The target is methylated-DNA--[protein]-cysteine S-methyltransferase from an Anaerolineae bacterium.

Target sequence: MPDFYGQVYALVRAIPPGQVLNYGAVAAWLGQPRAARAVGYALNRLPPGSDIPWHRVVGKRGSQGKISLRAFQYSVEEQIARLRAEGVVFDAEAQFPLDRYLWQPDPAEVAHLLKTTSEADAAPPSPPTATNHSSDG

Starting antibody Fv, numbered sequentially along each chain: VH: QVQLVQSGAEVKKPGASVKVSCKASGYTSTNAPTHWVRQAPGQGLEWMGYIFLRSGDAEYNQKFKDRVTMTRDTSTSTVYMELSSLRSEDTAVYYCARRLSRASQELYWGQGTLVTVSS VL: DVVMTQSPLSLPVTLGQPASISCRSSQSLLDYAGLTFLHWFQQRPGQSPRRLIYKVSNRVSGVPDRFSGSGSGTDFTLKISRVEAEDVGVYYCSQETPNSVTFGGGTKVEIK

Backbone model:
């Protein structure tokens, strides 16, 4: 079983073009339903030019998907552009109906993804140094 | 478009083995599992297990774990289910089923393979 | 092991009338990201099964809107609002986990 960051990358890599998961849904699929913030941290660790489709992970406001600042090395505009290119239609508030685009994998599929990527998900080194977290949070 | 085409009917004696094939024709780039489900005459559906075509990873119903083996051939997009130590109770139609793609919710079924175990 | 129990086993119905099929699980079904992996299948005489409803209440493409699914926890229902001749067959519920699938025993729907 890969570590949590590796699990995030494995699941996110599998999101089909034109579909999304919200941060909470990623965490829930990984058996950590309260870990939405940690999903954001994992995606923030991706190097520039990563092929992990971080743009397919979005924020949630009620029933709407919205672009979240958690994709930090990329602009909101970049994420919107990538999702539009994949067929996501945004309204005037830069939101979209989440249920229309939400990826719904099968449990066997997710279990398989996590099992088969344990070696391949040697992700970037451990989370940022304690100095980032020493502002304390 | 994907079609699932299964091998033809078989008649076996008790104690023998049977190997049923399920070939996906058309485009098959998906990582979705292929399930095997059987149905004895006049009975309900019984899940036997699944296999992933690309990796070969399989999960089996514990009822059959000691007698079933699932394998695949990626070059022909074919999965196989082999059931050994056949008994008359194994007489059934054997189906394969899978999703078309990771993005779809449709479940496609093969035509079924009748296996008859006669004493 | 999760046991799926359907009722009734046989359901004779007058054409045009509603039909309702119950499926109960021996324990609450696994829930992934708010989704319950309870499905409904139809098997017409002499044919392979087909999935009608996935994840409790979602109709597979091409399934008529007279079919609907509902339920939560351990209790689930498939309804046909007005039965048509083509709806004759056996209906199965199923549940899935990462390493297991179990089916209900089936409900035979027939026109009386």
């Amino acid at each position: 079983m890969p570590d949590f960051y590796g699990q995030v990358y494995a699941l996110v890599r599998a999101i089909p073009p034109g579909q999304v998961l919200n941060y909470g849904a990623v965490a829930a699929w990984l058996g950590q339903p309260r870990a939405a913030r940690a999903v954001g941290y994992a995606l923030n660790r991706l190097p520039p030019g990563s092929d992990i489709p971080w743009h397919r992970v979005v924020g949630k406001r009620g029933s709407q998907g919205k672009i979240s600042l958690r994709a930090f090395q990329y602009s909101v505009e970049e994420q919107i552009a990538r999702l539009r290119a994949e067929g996501v239609v945004f309204d005037a508030e830069a939101q979209f109906p989440l249920d229309r685009y939400l990826w719904q994998p099968d449990p066997a599929e997710v279990a398989h993804l996590l099992k088969t990527t344990s070696e391949a998900d040697a992700a970037p080194p451990s989370p940022p140094t304690a100095t980032n977290h020493s502002s304390d949070g | 478009q994907v079609q699932l085409v299964q091998s033809g009917a078989e008649v076996k004696k008790p104690g023998a083995s049977v190997k049923v094939s399920c070939k996906a024709s058309g485009y098959t780039s998906t990582n979705a599992p292929t399930h095997w489900v059987r149905q004895a005459p006049g009975q309900g559906l019984e899940w036997m297990g699944y296999i992933f075509l690309r990796s070969g990873d399989a999960e089996y119903n514990q009822k059959f774990k000691d007698r079933v083996t699932m394998t695949r051939d990626t070059s022909t997009s074919t999965v196989y289910m082999e059931l050994s130590s056949l008994r008359s109770e194994d007489t059934a139609v054997y189906y394969c089923a899978r999703r078309l793609s990771r993005a779809s919710q449709e479940l496609y079924w093969g035509q079924g393979t009748l296996v008859t175990v006669s004493s | 092991d999760v046991v799926m129990t359907q009722s009734p086993l046989s359901l004779p119905v007058t054409l045009g009338q509603p039909a309702s099929i119950s499926c109960r699980s021996s324990q609450s079904l696994l829930d992934y990201a708010g989704l319950t992996f309870l499905h409904w299948f139809q098997q017409r005489p002499g044919q392979s099964p087909r999935r009608l409803i996935y994840k409790v209440s979602n109709r597979v493409s091409g399934v008529p809107d007279r079919f609907s699914g509902s339920g939560s926890g351990t209790d689930f229902t498939l309804k046909i609002s007005r039965v048509e001749a083509e709806d004759v067959g056996v209906y199965y519920c199923s549940q899935e986990t990462p390493n297991s699938v179990t089916f209900g025993g089936g409900t035979k729907v027939e026109i009386k």

All structures and binding effects described here are computed, and none has been measured.

The first candidate changes S to Y at VH position 55 and A to M at VL position 33. Predicted binding is weaker. The serine donates or accepts a hydrogen bond with target H112, whereas tyrosine only rests against it. Methionine adds target A28 to the alanine's contact with W29, but neighboring VL Y32 loses its hold on target W29 and P107. The starting design is retained.

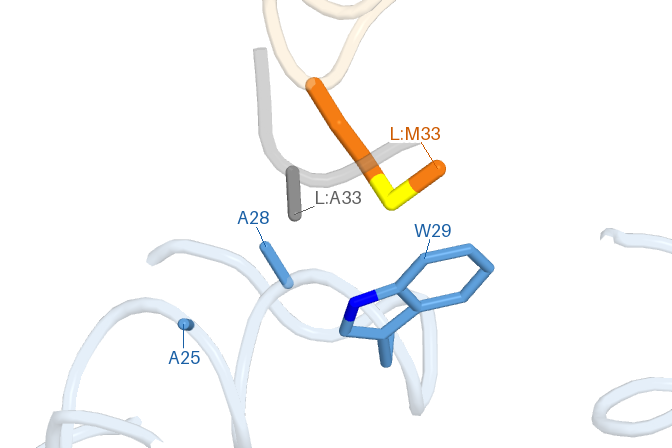
VL A to M at position 33 near target A25, A28 and W29, with the old side chain gray, the new one orange and target residues blue. In every panel, a dashed line is a polar contact in that particular model; a bond that most other predictions lack is treated as absent in the text.

Changing D to E at VH position 57 and R to L at VH position 102 gives a predicted gain. The longer glutamate gives up a hydrogen bond to target H112 but reaches K115 for a salt bridge. Where arginine lay against target P16, leucine meets W103 and E109 and makes a backbone hydrogen bond to W103. Adjacent VH A103 gains a backbone hydrogen bond to target Q19, suggesting a better seated loop. Both changes carry forward.

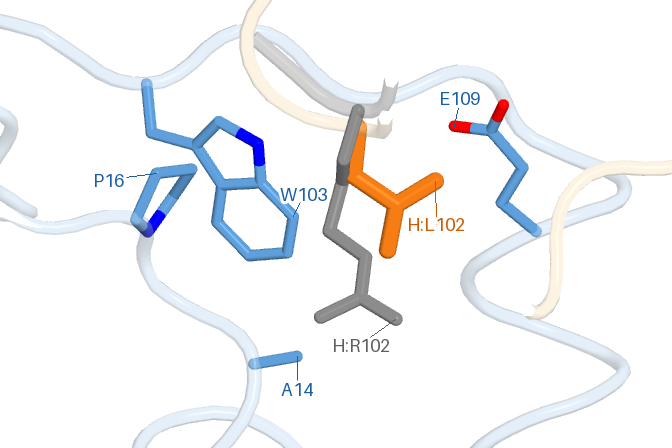
VH R to L at position 102, with target A14, P16, W103 and E109.

The next candidate has N to L at VH position 31 and Y to K at VH position 50. The predicted loss is large, and no reliable bound arrangement emerges. The asparagine only grazed the target, while the tyrosine covered target A108. Putting a charge against that small nonpolar residue may be costly, although the two changes cannot be separated.

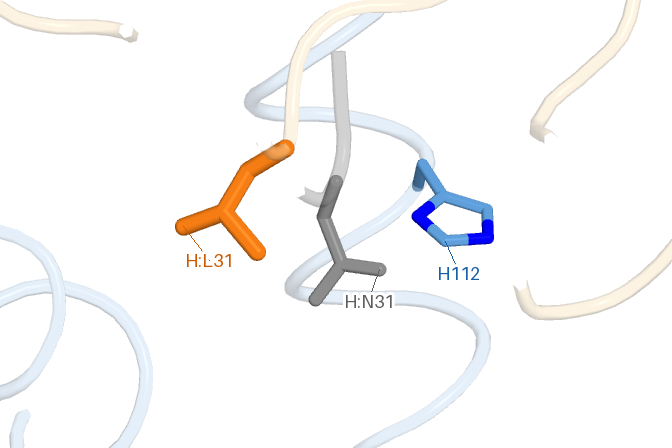
VH N to L at position 31, overlaid on the earlier pose beside target H112.

With R to Y at VH position 99 and L to N at VH position 102, predicted binding is much weaker. Again the complex cannot be placed with confidence. Arginine formed salt bridges to target D106 and E109, which neutral tyrosine cannot replace, and asparagine offers less nonpolar surface than leucine to target W103. Either could contribute.

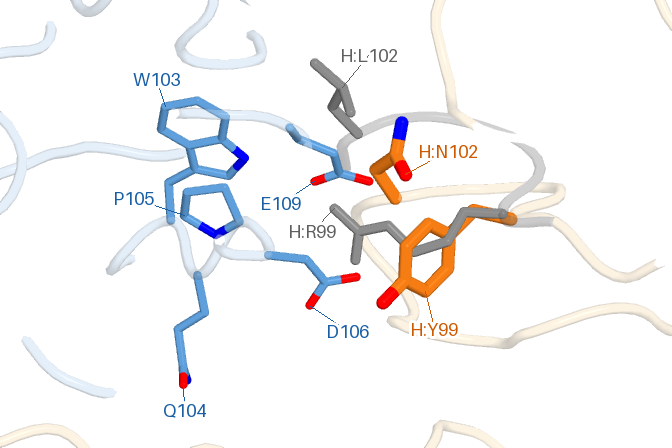
VH L to N at position 102 and R to Y at position 99, overlaid on the earlier pose with target W103, Q104, P105, D106 and E109.

Two VL changes, Y to F at position 32 and L to K at position 35, produce a predicted loss. Phenylalanine keeps the ring contact with target W29 and adds P107. Lysine, however, abandons the leucine's contact with target Q104, and VL K55 loses its salt bridge to target D106. These losses may outweigh the extra ring contact.

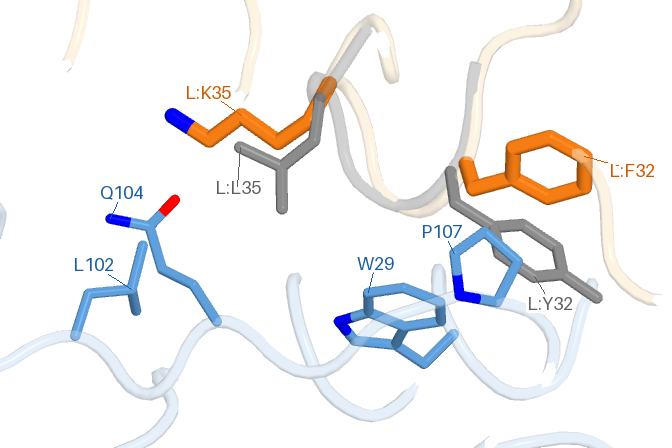
VL Y to F at position 32 and L to K at position 35, with target W29, L102, Q104 and P107.

Predicted binding weakens when L to F at VH position 102 is paired with Y to R at VL position 32. Phenylalanine preserves the leucine's contacts and also reaches target A14 and L113. Arginine leaves target W29, and the binder shifts, drawing VL A33 away from W29 too. Filling more space at one site apparently does not compensate for disturbing the other.

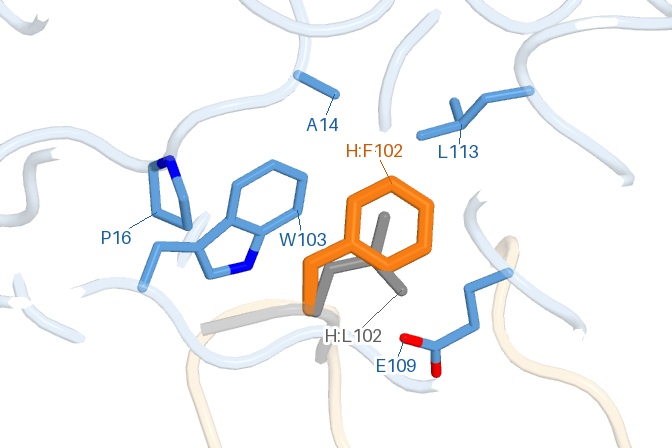
VH L to F at position 102, with the old binder overlaid on the new pose near target A14, P16, W103, E109 and L113.

Another candidate changes Y to D at VL position 32 and F to Y at VL position 37, for a large predicted loss. The new tyrosine touches target W29 and P107 as phenylalanine did, but aspartate makes no lasting contact. The binder moves, and VL L30, A33 and L35 all lose contacts. A small, charged side chain seems a poor substitute for a ring beside target W29.

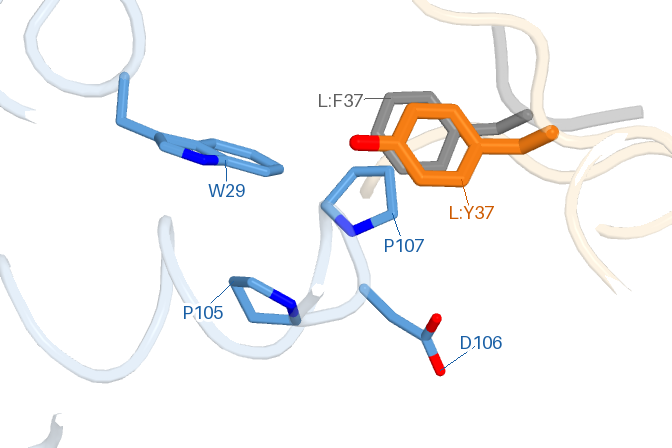
VL F to Y at position 37, with target W29, P105, D106 and P107.

Combining E to Y at VH position 57 with Y to K at VL position 32 makes predicted binding weaker. The salt bridge to target K115 becomes a hydrogen bond, and lysine fails to keep the contact with target W29. In the shifted complex, VH L102 also loses its backbone hydrogen bond to target W103. The best design so far keeps its glutamate and tyrosine.

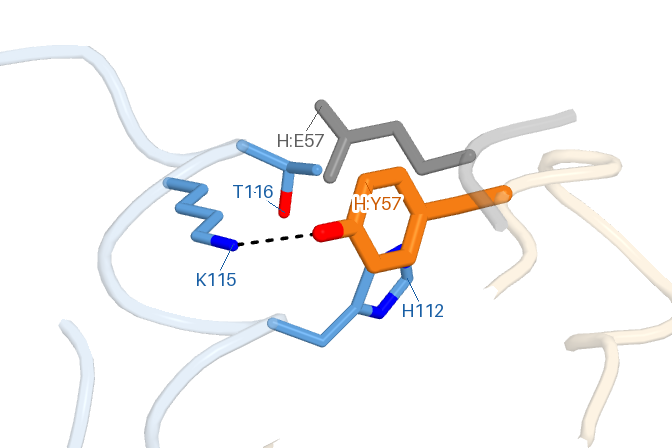
VH E to Y at position 57, with target H112, K115 and T116.

A to V at VH position 32, together with F to Y at VL position 37, yields a predicted gain. Valine, like alanine, hardly reaches target E109. The tyrosine keeps target W29 and P107, adds P105 and D106, and hydrogen bonds to the P105 backbone. That bond was absent when the same change accompanied aspartate at VL position 32, so it may depend on the neighboring ring holding the loop in place. Both changes are kept.

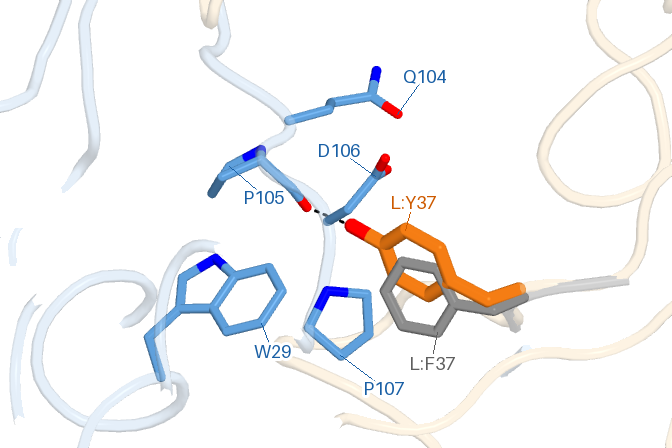
VL F to Y at position 37, with the old binder overlaid on the new pose near target W29, Q104, P105, D106 and P107.

After S to D at VH position 55 and R to K at VH position 99, predicted binding is stronger. Aspartate retains the serine's hydrogen bond and contact with target H112. Lysine preserves both salt bridges, to target D106 and E109, and now also lies against D106. Such similar contacts do little to explain the improvement. This candidate becomes the best design so far.

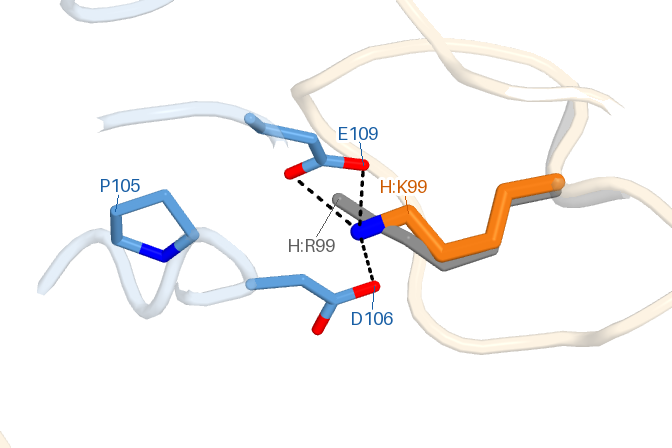
VH R to K at position 99, with target P105, D106 and E109.

Changing E to R at VH position 57 and L to T at VH position 102 leaves predicted binding about the same. Arginine stays against target H112 and trades the salt bridge with K115 for one with E119, so either charge finds a partner here. Threonine reproduces the leucine's contacts, though VL K55 loses its bonds to target Q104 and D106. Neither change is adopted.

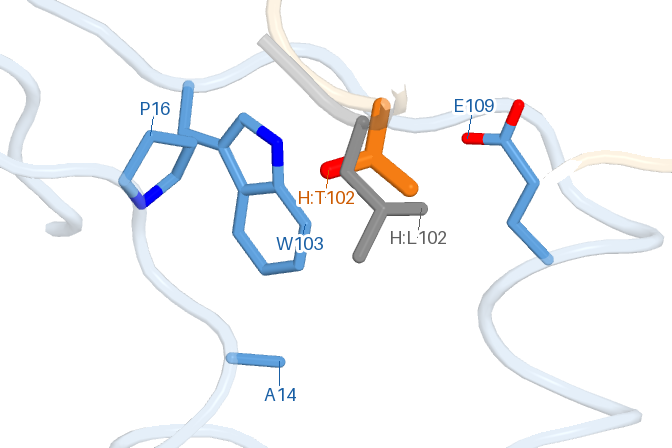
VH L to T at position 102, with target A14, P16, W103 and E109.

A predicted loss follows P to T at VH position 33 and D to Y at VH position 55. Threonine loosens the proline's contact with target E109, and tyrosine moves from target H112 to T116. Although VH Y50 picks up a hydrogen bond to H112, the salt bridges from VH E57 to target K115 and from VL K55 to target D106 disappear, which may account for the decline.

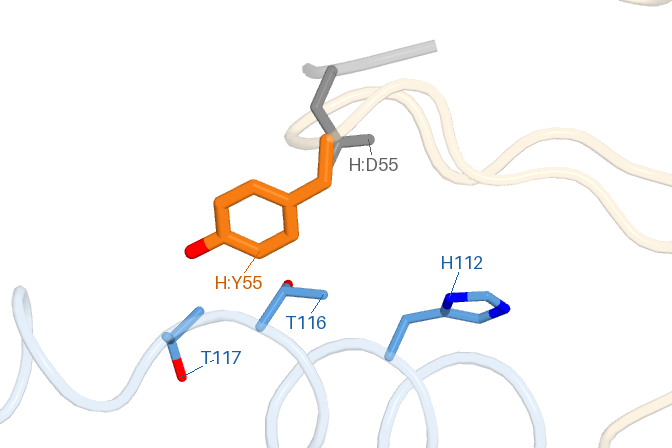
VH D to Y at position 55, with target H112, T116 and T117.

The candidate with L to W at VH position 102 and E to R at VL position 96 has weaker predicted binding. Both changes look attractive locally: tryptophan adds target A14 and L113, and arginine turns a like-charge encounter with target D106 into a salt bridge. Yet the glutamate's contact with target P107 is lost, as is the bridge from VL K55 to D106. Arginine may simply displace an existing partner.

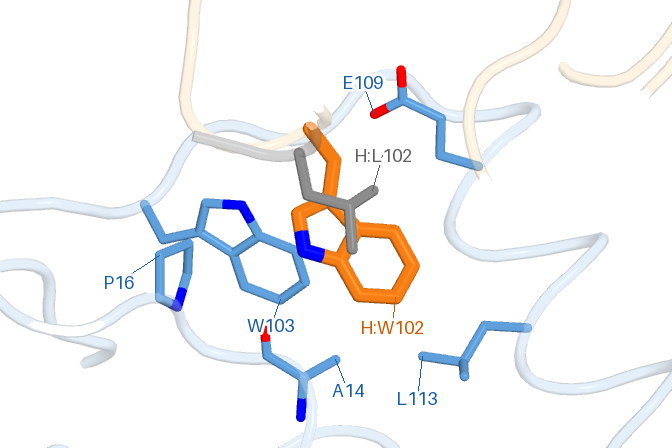
VH L to W at position 102, with target A14, P16, W103, E109 and L113.

With D to K at VH position 55 and Y to N at VL position 37, predicted binding is essentially unchanged. Lysine leaves target H112 for T116, and asparagine keeps only P107 from the tyrosine's broad contact. As the binder shifts, VH E57 hydrogen bonds to target H112 and VL L35 meets target W29, perhaps making up the difference. The changes are not kept.

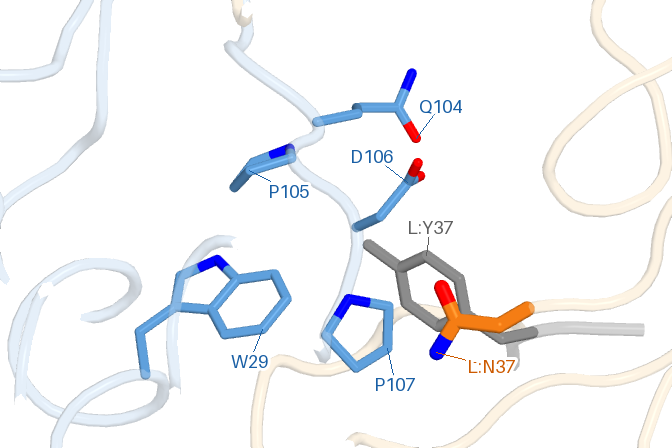
VL Y to N at position 37, with target W29, Q104, P105, D106 and P107.

The best design overall has much stronger predicted binding than the start and a confidently modelled interface. It carries V32, D55, E57, K99 and L102 in VH, and Y37 in VL.

Its sequence is: VH: QVQLVQSGAEVKKPGASVKVSCKASGYTSTNVPTHWVRQAPGQGLEWMGYIFLRDGEAEYNQKFKDRVTMTRDTSTSTVYMELSSLRSEDTAVYYCARKLSLASQELYWGQGTLVTVSS VL: DVVMTQSPLSLPVTLGQPASISCRSSQSLLDYAGLTYLHWFQQRPGQSPRRLIYKVSNRVSGVPDRFSGSGSGTDFTLKISRVEAEDVGVYYCSQETPNSVTFGGGTKVEIK

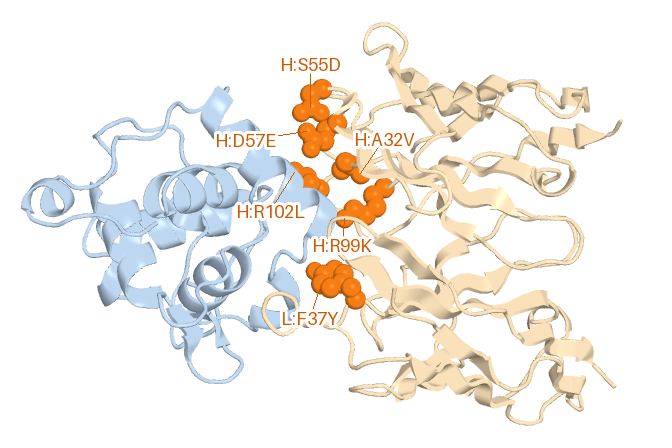
The whole final complex, with the target pale blue, the binder pale orange and side chains that differ from the start as orange spheres.

For this target, the predictions favor a positive side chain at VH position 99 between target D106 and E109, with VL K55 also pairing with D106. They favor tyrosines at VL positions 32 and 37 against target W29 and P107, the latter bonding to the P105 backbone, though asparagine at 37 is tolerated in one pairing. VH position 102 suits a moderately sized residue, leucine or threonine, against target W103. Around target H112 and K115, the preferred combination is a small hydrogen-bonding residue at VH position 55 and a long charged one at 57. VH P33, VH Y50 and VL L35 are worth preserving against target E109, A108 and Q104, respectively.

Because every candidate pairs two changes, the cautions are inferences. The predictions disfavor charge at VL position 32, loss of charge at VH position 99, tyrosine at VH position 55 and large rings at VH position 102. An added contact or salt bridge offers little predicted benefit when it comes at the expense of those already holding the interface together.